A tryptophan, the largest of the amino acids, sits on one helix of the target, a toxin from Sphingomonadaceae. With a second helix and a short strand near the start of the chain, it formed the site facing a nanobody binder.

Target sequence: MTSIAFAPGARNDLIDIWSYTFDHWGVEQADAYTADIHAALHAAADQSPKAQSINMVRAGYWRIRTGSHICYFTRADKDIIVMRILHERMDAASIL

Starting nanobody: EVQLVESGGGLVRAGGSLRLSCAASLRSDTFLFATFGWFRQDPGKEREFVAAINSLVGRTSYPDSVKGRFTISKDNARNAVYLQMNNLKPEDTAVYYCAVKPGLGGNLGDYDYWGQGTQVTVSS

Folding the sequences together gives this model.
């Protein structure tokens, strides 16, 4: 069974995304948007071709886009560890 | 598979307190993205919403009938949800059910998974 773990930074990113979306668009949009992130991460765990290796930027890292955010994760056997969830306009190379 | 196991029900005098627990056999990622609810049902009546908590940010919701007396909380480390019931009244007597929506999205819709229920009896 594939598992998805969240590093502390990714957990905080997710809370921030929910809160920002809630402040601008309300609870229904905040829940829906974060559910989309969760679905994208399950797709990544299931080896979706939308998940891209970014070894050239940071060894062992992968990314998958959902909405205006990009989830950065590593793989360990059948599991993924989500490291950050950053807005597409952020400089991932300086943050990771 | 999802399993929810309630505990902490029992007999208590009016004015007393009980704390219900709901242990969820969920993956940790599913728990993080879930909405949990407590519901109660008297025989022959429709199931009544009692409390809900968004697992990610901890937002809670209560109907007026229990607001100020009942508190829902969560423990992400234990994949558990609790219902603290204070100042209990005979009309709070019911079977209490824990329920979960595995996703964060959606409105007050049907919950996907339900526990077996725990009896709470409040005597005069």

Residues are numbered sequentially along each chain, without an antibody numbering scheme. All structures and binding outcomes here are predictions, with no affinity measurements behind them.

At the start, the binder's CDR2 covered that tryptophan, target Trp18. CDR1 lay across the strand and reached target His38 and His42, while CDR3 touched target Asp31. Each mutant was built on the running best, initially this design, and compared with it. All mutations were in the binder.

## Mutant 1: CDR2 and CDR3

The first mutant was Leu56→Phe/Arg59→Leu/Leu104→Ile. Leu56 had nestled against target Leu14, Ile15 and Trp18, Arg59 against Trp18 and Phe22, and Leu104 against Asp31. Together, the changes sharply decreased the predicted affinity and were dropped. No reliable complex emerged, so there were no new contacts to inspect and no way to single out a mutation.

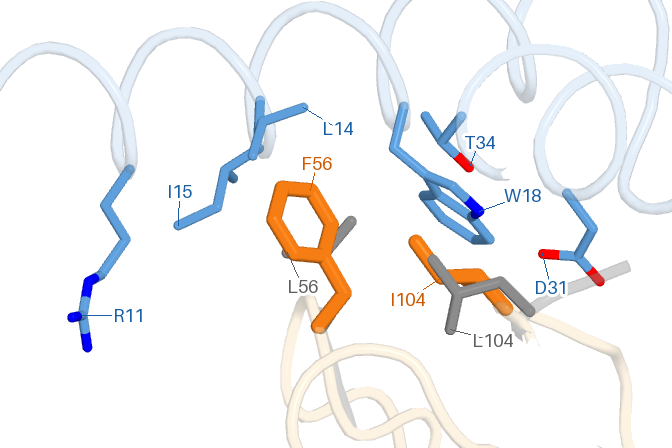
Leu56→Phe/Leu104→Ile near target Leu14, Ile15, Trp18 and Asp31, with old side chains gray, new ones orange and target residues blue. In every panel, a dashed line is a polar contact in that particular model; the text follows the consensus of the predictions, so the two can differ.

## Mutant 2: Two hydrophobic contacts

In Phe33→Trp/Leu56→Met, Phe33 had rested on target Phe6, Leu14, Thr34 and His38, and Leu56 on the patch around Trp18. Predicted binding afterward was far weaker, and the pair was discarded. The binder's placement became uncertain. Both replacements were hydrophobic, so shape may have mattered, through either the larger ring or the unbranched chain.

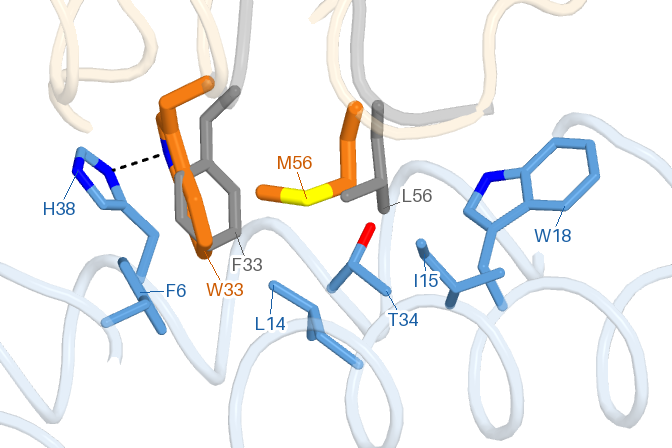
Phe33→Trp/Leu56→Met among target Phe6, Leu14, Ile15, Trp18, Thr34 and His38.

## Mutant 3: Position 33

Phe33→Met replaced the ring that bridged target Phe6 on the strand and Leu14, Thr34 and His38 on the helices. This binder was predicted to be comparable to the running best, and Phe33 stayed. Methionine kept the helical contacts but lost Phe6, suggesting that a flexible hydrophobic chain could do most of the ring's work.

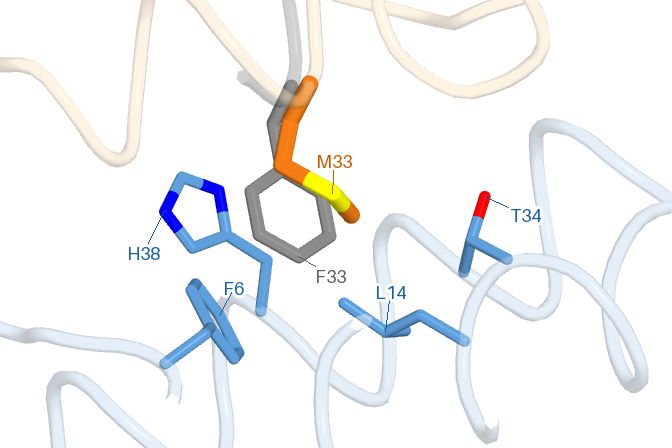
Phe33→Met beside target Phe6, Leu14, Thr34 and His38.

## Mutant 4: Position 107

Asn107→Thr altered a CDR3 residue with no lasting hold on the target. The variant showed essentially unchanged binding in the prediction and was not kept. Threonine made no steady contact either, which probably explains why the polar exchange mattered so little.

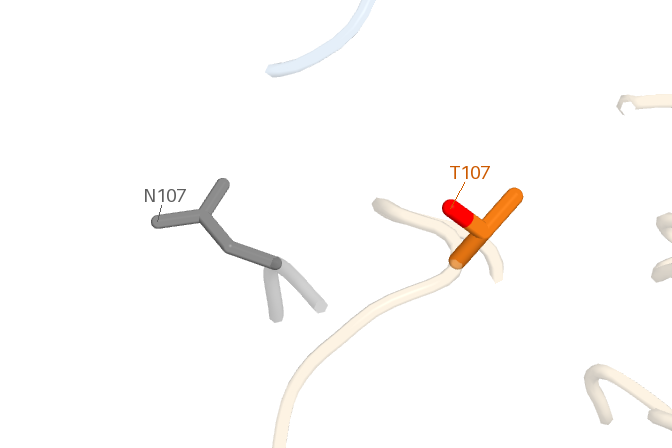
Asn107→Thr, with the old binder overlaid on the new pose and no target residue near enough to draw.

## Mutant 5: Position 104

Leu104→Arg replaced a hydrophobic side chain that had lain against the acidic target Asp31. The change increased the binder's predicted affinity, and this mutant became the running best. Arg104 lay farther along the helix, against target His38, Ala39 and His42, and hydrogen-bonded to His42. Arginine's long stem can pack while its tip donates hydrogen bonds, a combination that probably suited the histidines.

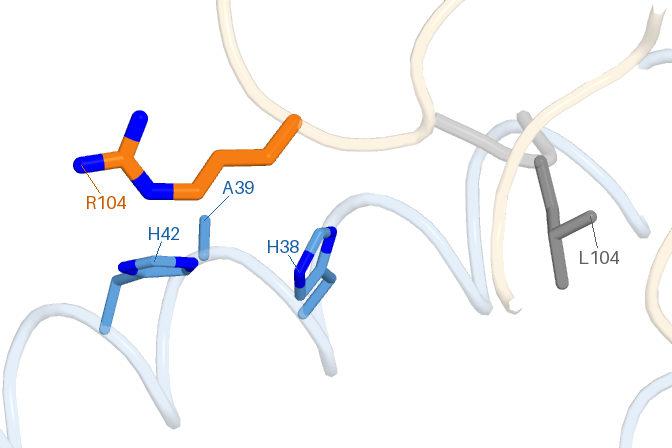
Leu104→Arg near target His38, Ala39 and His42, with the old binder overlaid on the new pose.

## Mutant 6: Position 56

Leu56→Tyr put a phenolic ring where leucine had fitted against target Leu14, Ile15 and Trp18. Binding was computed to be much weaker, so Leu56 remained. The mutant found no dependable pose. This lone mutation showed the position itself to be sensitive, perhaps because the patch favored leucine's compact, branched shape.

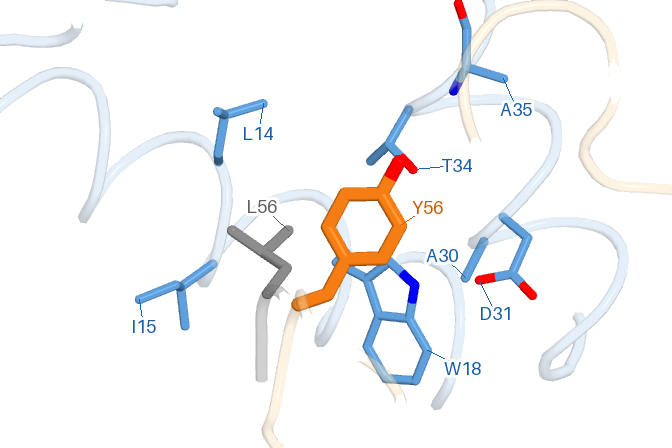
Leu56→Tyr, overlaid on the earlier design's pose, near target Leu14, Ile15, Trp18, Asp31 and Thr34.

## Mutant 7: Positions 30 and 103

Thr30→Asp/Gly103→His changed two marginal contacts: Thr30 had grazed target His38, and Gly103 had grazed Ala35 and His38. The resulting binder was a stronger predicted hit and became the running best.

Asp30 only brushed target His38 and His42, but His103 settled against Asp31 and Ala35, and its backbone hydrogen-bonded to His38. Binder Gly105 gained a backbone-to-backbone hydrogen bond with target Ala35, and binder Leu108 met Asp31. Closer seating of CDR3 on the helix was a plausible cause, although neither mutation was tested alone.

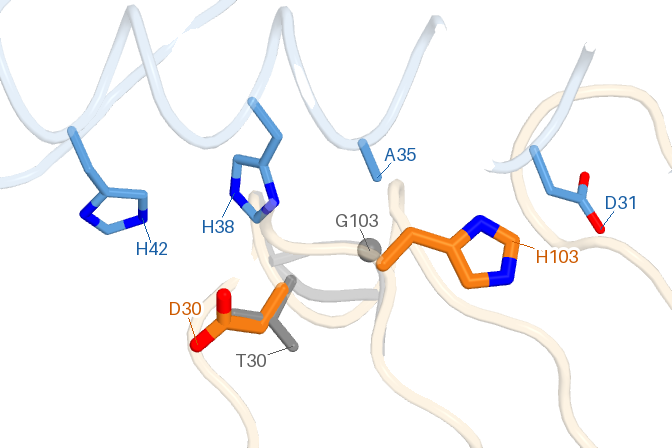
Thr30→Asp/Gly103→His alongside target Asp31, Ala35, His38 and His42.

## Mutant 8: CDR1 and CDR3

Next came Ser28→Pro/His103→Leu/Arg104→Leu. Ser28 had skimmed target Ile4, His103 had engaged Asp31, Ala35 and His38, and Arg104 had held His38 and His42. The variant showed poorer predicted binding and was set aside.

Pro28 and Leu103 made no steady contact, while Leu104 touched target Ala39 and His42 without a hydrogen bond. Binder Arg27, Asn54 and Gly105 also lost their hydrogen bonds to target Thr2, Asp31 and Ala35, respectively. Removing polar groups from CDR3 may have loosened the wider interface.

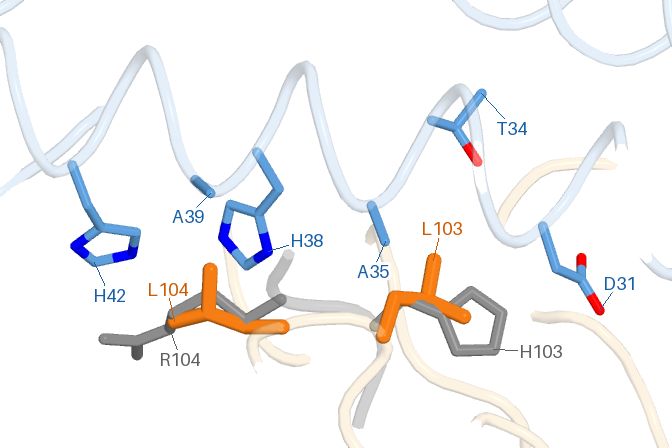
His103→Leu/Arg104→Leu facing target Asp31, Ala35, His38, Ala39 and His42.

## Mutant 9: Positions 56, 104 and 105

In Leu56→Pro/Arg104→Lys/Gly105→Tyr, the old residues had contacted the target's Trp18 patch, its histidine pair and the Ala35 backbone, respectively. The changes greatly reduced the modelled affinity and were not retained. No convincing arrangement of the complex was found. Proline could have bent CDR2 and sacrificed leucine's packing, but the CDR3 mutations could also have contributed.

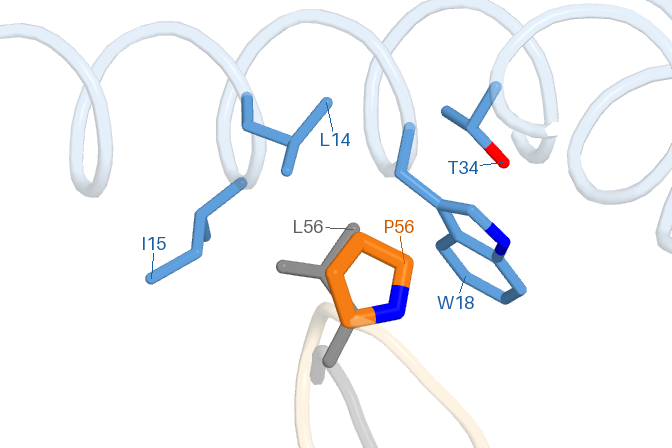
Leu56→Pro beside target Leu14, Ile15, Trp18 and Thr34.

## Mutant 10: Position 105

Gly105→Asn added a polar side chain where the binder's backbone had hydrogen-bonded to that of target Ala35. Predicted binding was weaker, and glycine stayed. Asn105 lost the bond and formed nothing stable in its place, though the contacts did not establish that this loss caused the decline.

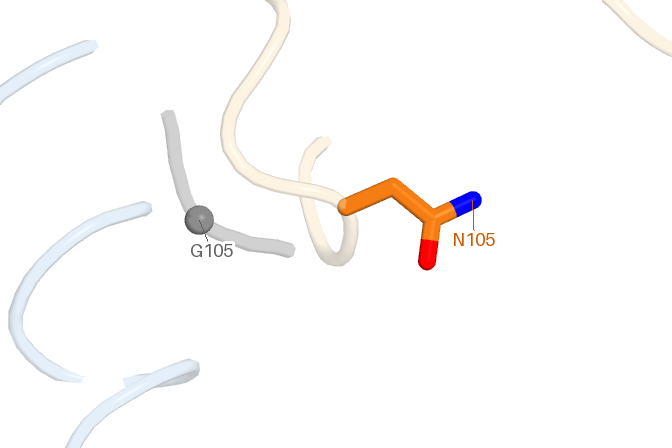
Gly105→Asn, with the old binder overlaid on the new pose and no target residue within drawing distance.

## Mutant 11: Three hydrogen-bonding positions

Asn54→Ser/Arg104→Leu/Gly105→Ile replaced residues that had hydrogen-bonded to target Asp31, His42 and Ala35, respectively. This binder was predicted to be a far weaker hit than the running best and went no further.

Ser54 and Ile105 had no steady partners, and Leu104 lay against target His38 and His42 without a hydrogen bond. Binder His103 lost its hold on target Asp31 and its bond to His38, and binder Val57 left Ile15. Serine may have been too short and leucine could offer no polar tip, but their effects could not be separated.

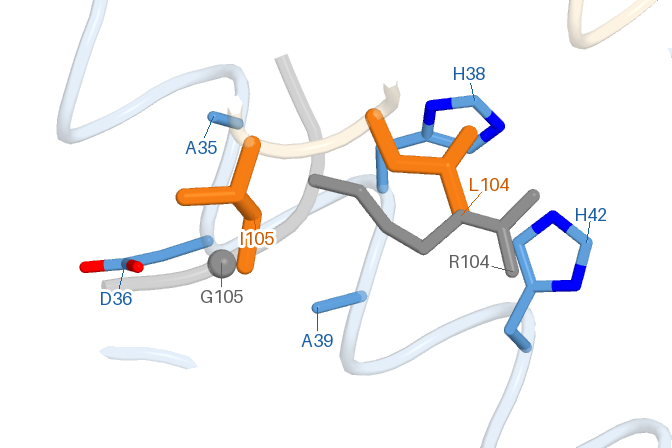
Arg104→Leu/Gly105→Ile near target Ala35, Asp36, His38, Ala39 and His42.

## Mutant 12: Positions 56, 104 and 108

Before Leu56→Phe/Arg104→Lys/Leu108→Phe, Leu56 had covered target Leu14, Ile15 and Trp18, Arg104 had engaged His38 and His42, and Leu108 had touched Asp31 and Ala32. The variant showed much poorer computed binding and was rejected.

Phe56 kept leucine's partners and added target Thr34, but Lys104 merely grazed Ala35 and Phe108 lost steady contact. Binder Asp30 gained a hydrogen bond to target His42, while binder Phe33, Val57 and His103 lost Thr34, Ile15 and Asp31, respectively. The larger ring at 56 may have displaced its neighbors, and positive charge alone apparently did not reproduce arginine's contacts.

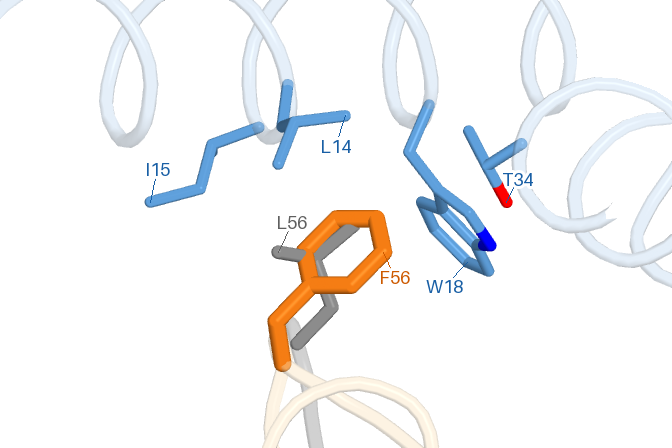
Leu56→Phe against target Leu14, Ile15, Trp18 and Thr34.

## Mutant 13: Positions 28 and 105

Ser28→Pro/Gly105→Leu altered a light touch on target Ile4 and the backbone partner of target Ala35. The changes left the predicted affinity about the same and were not adopted. Neither new residue held a contact, and binder His103 lost target Ala35 and its bond to His38. These CDR3 backbone bonds therefore seemed dispensable here, and the contacts did not explain why this mutant fared better than Gly105→Asn.

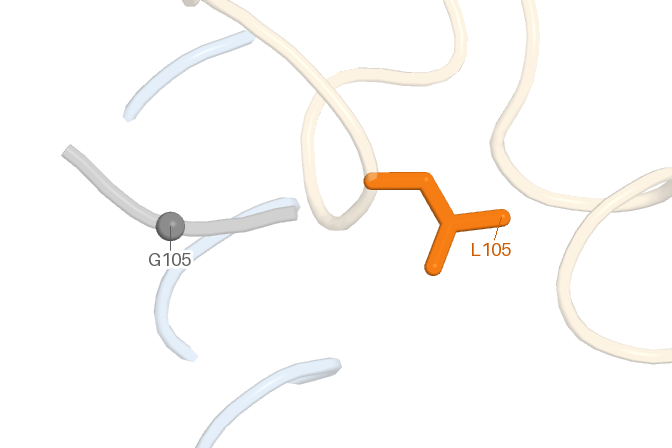
Gly105→Leu, with the old binder overlaid on the new pose and no target residue close enough to show.

## Mutant 14: Positions 57, 103 and 104

In Val57→Thr/His103→Leu/Arg104→Leu, Val57 had leaned on target Ile15 and Trp18, His103 on Asp31, Ala35 and His38, and Arg104 on the histidine pair. Binding was expected to be far weaker, and the running best stood.

Thr57 retained only target Trp18, Leu103 disengaged, and Leu104 touched His38, Ala39 and His42 without hydrogen bonding. Binder Asn54 and Gly105 lost their bonds to target Asp31 and Ala35. The drop exceeded that of mutant 8, which shared both leucines, hinting that a hydroxyl at 57 suited the hydrophobic patch poorly.

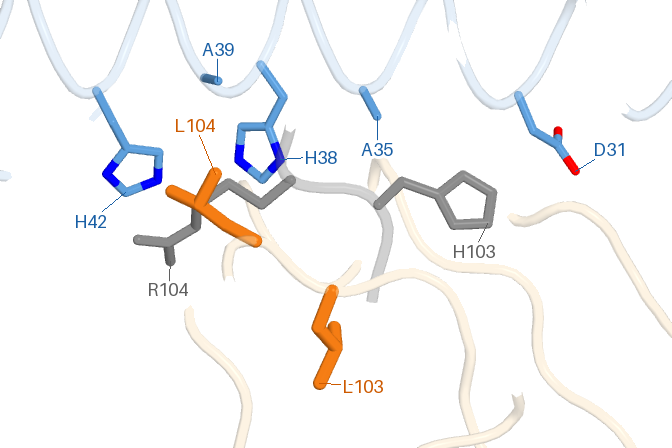
His103→Leu/Arg104→Leu along target Asp31, Ala35, His38, Ala39 and His42.

## Mutant 15: Positions 55, 102 and 105

Ser55→Thr/Pro102→Val/Gly105→Leu changed two residues without steady target contacts, plus the glycine bonded to target Ala35. This binder was a stronger hit in the prediction and took over as the running best.

None of the new residues made steady contact. Binder Arg27 gained packing against target His42, while binder His103 lost Ala35 and its bond to His38. These shifts did not clearly explain the gain. Replacing proline might have let CDR3 relax, but no mutation was isolated.

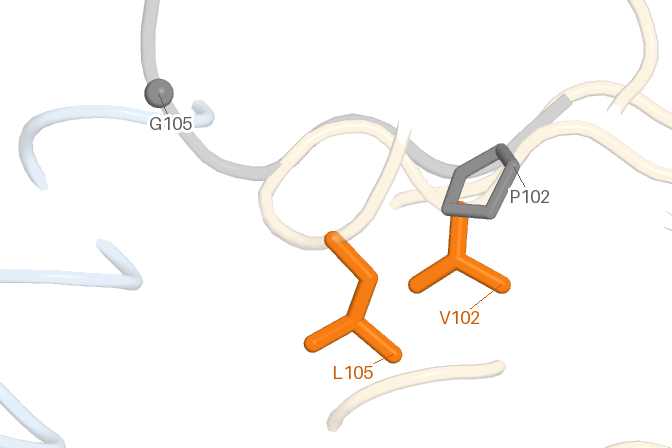
Pro102→Val/Gly105→Leu, with the old binder overlaid on the new pose and no target residue in drawing range.

## Mutant 16: CDR1 and CDR2

In Thr35→Ala/Leu56→Glu/Val57→Ile, binder Thr35 had brushed target Asp31, while Leu56 and Val57 had shared Ile15 and Trp18, with Leu56 also reaching Leu14. The variant showed far poorer predicted binding and was dropped. It gave no trustworthy pose. Burying glutamate's charge against hydrophobic residues was a likely cost, though the other mutations may have added to it.

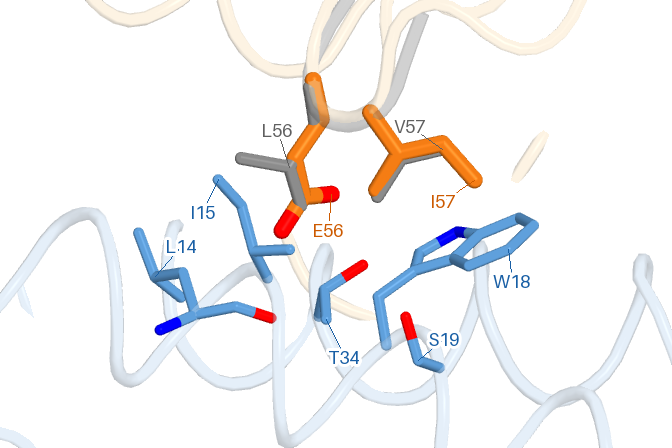
Leu56→Glu/Val57→Ile, overlaid on the earlier design's pose, near target Leu14, Ile15, Trp18, Ser19 and Thr34.

## What the predictions favored

The best design overall was mutant 15, carrying Thr30→Asp/Ser55→Thr/Pro102→Val/Gly103→His/Leu104→Arg/Gly105→Leu. Its interface was modelled with confidence, and it was predicted to bind far better than the start.

Final nanobody: EVQLVESGGGLVRAGGSLRLSCAASLRSDDFLFATFGWFRQDPGKEREFVAAINTLVGRTSYPDSVKGRFTISKDNARNAVYLQMNNLKPEDTAVYYCAVKVHRLGNLGDYDYWGQGTQVTVSS

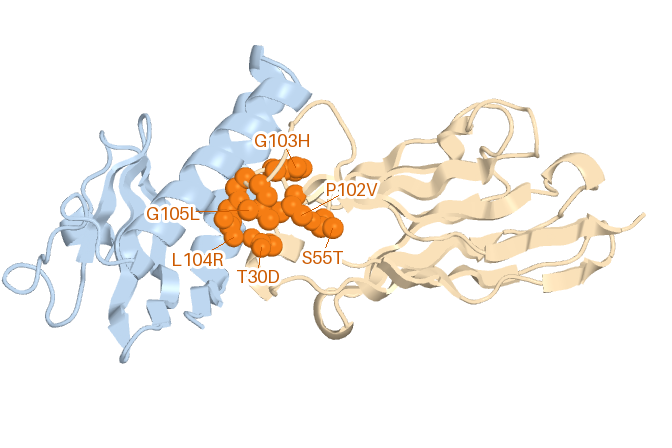
The whole final complex, with the target pale blue, the binder pale orange and side chains that differ from the start as orange spheres.

On the target's Leu14, Ile15 and Trp18 patch, the predictions favored compact hydrophobic side chains, with Leu56 and Val57 flanked by Arg59 against target Phe22. Binder position 33 accepted phenylalanine or methionine between the helices. Along the strand, binder Leu32 and Asp29 covered target Phe6 and Ile4, and Arg27 bonded to the adjoining Thr2 backbone.

On the helix from target Asp31 to His42, the predictions favored polar side chains able to pack or hydrogen-bond: Asn54 and His103 at Asp31, and Asp29 and Arg104 at the histidines, with Leu108 covering target Ala32. Arg104 was the only gain traced to a single mutation.

The predictions argued most consistently against replacing Leu56. Every mutant that did so fared far worse, although only tyrosine was tested alone. They also disfavored asparagine at 105 and the combinations that removed Arg104, His103 or Asn54.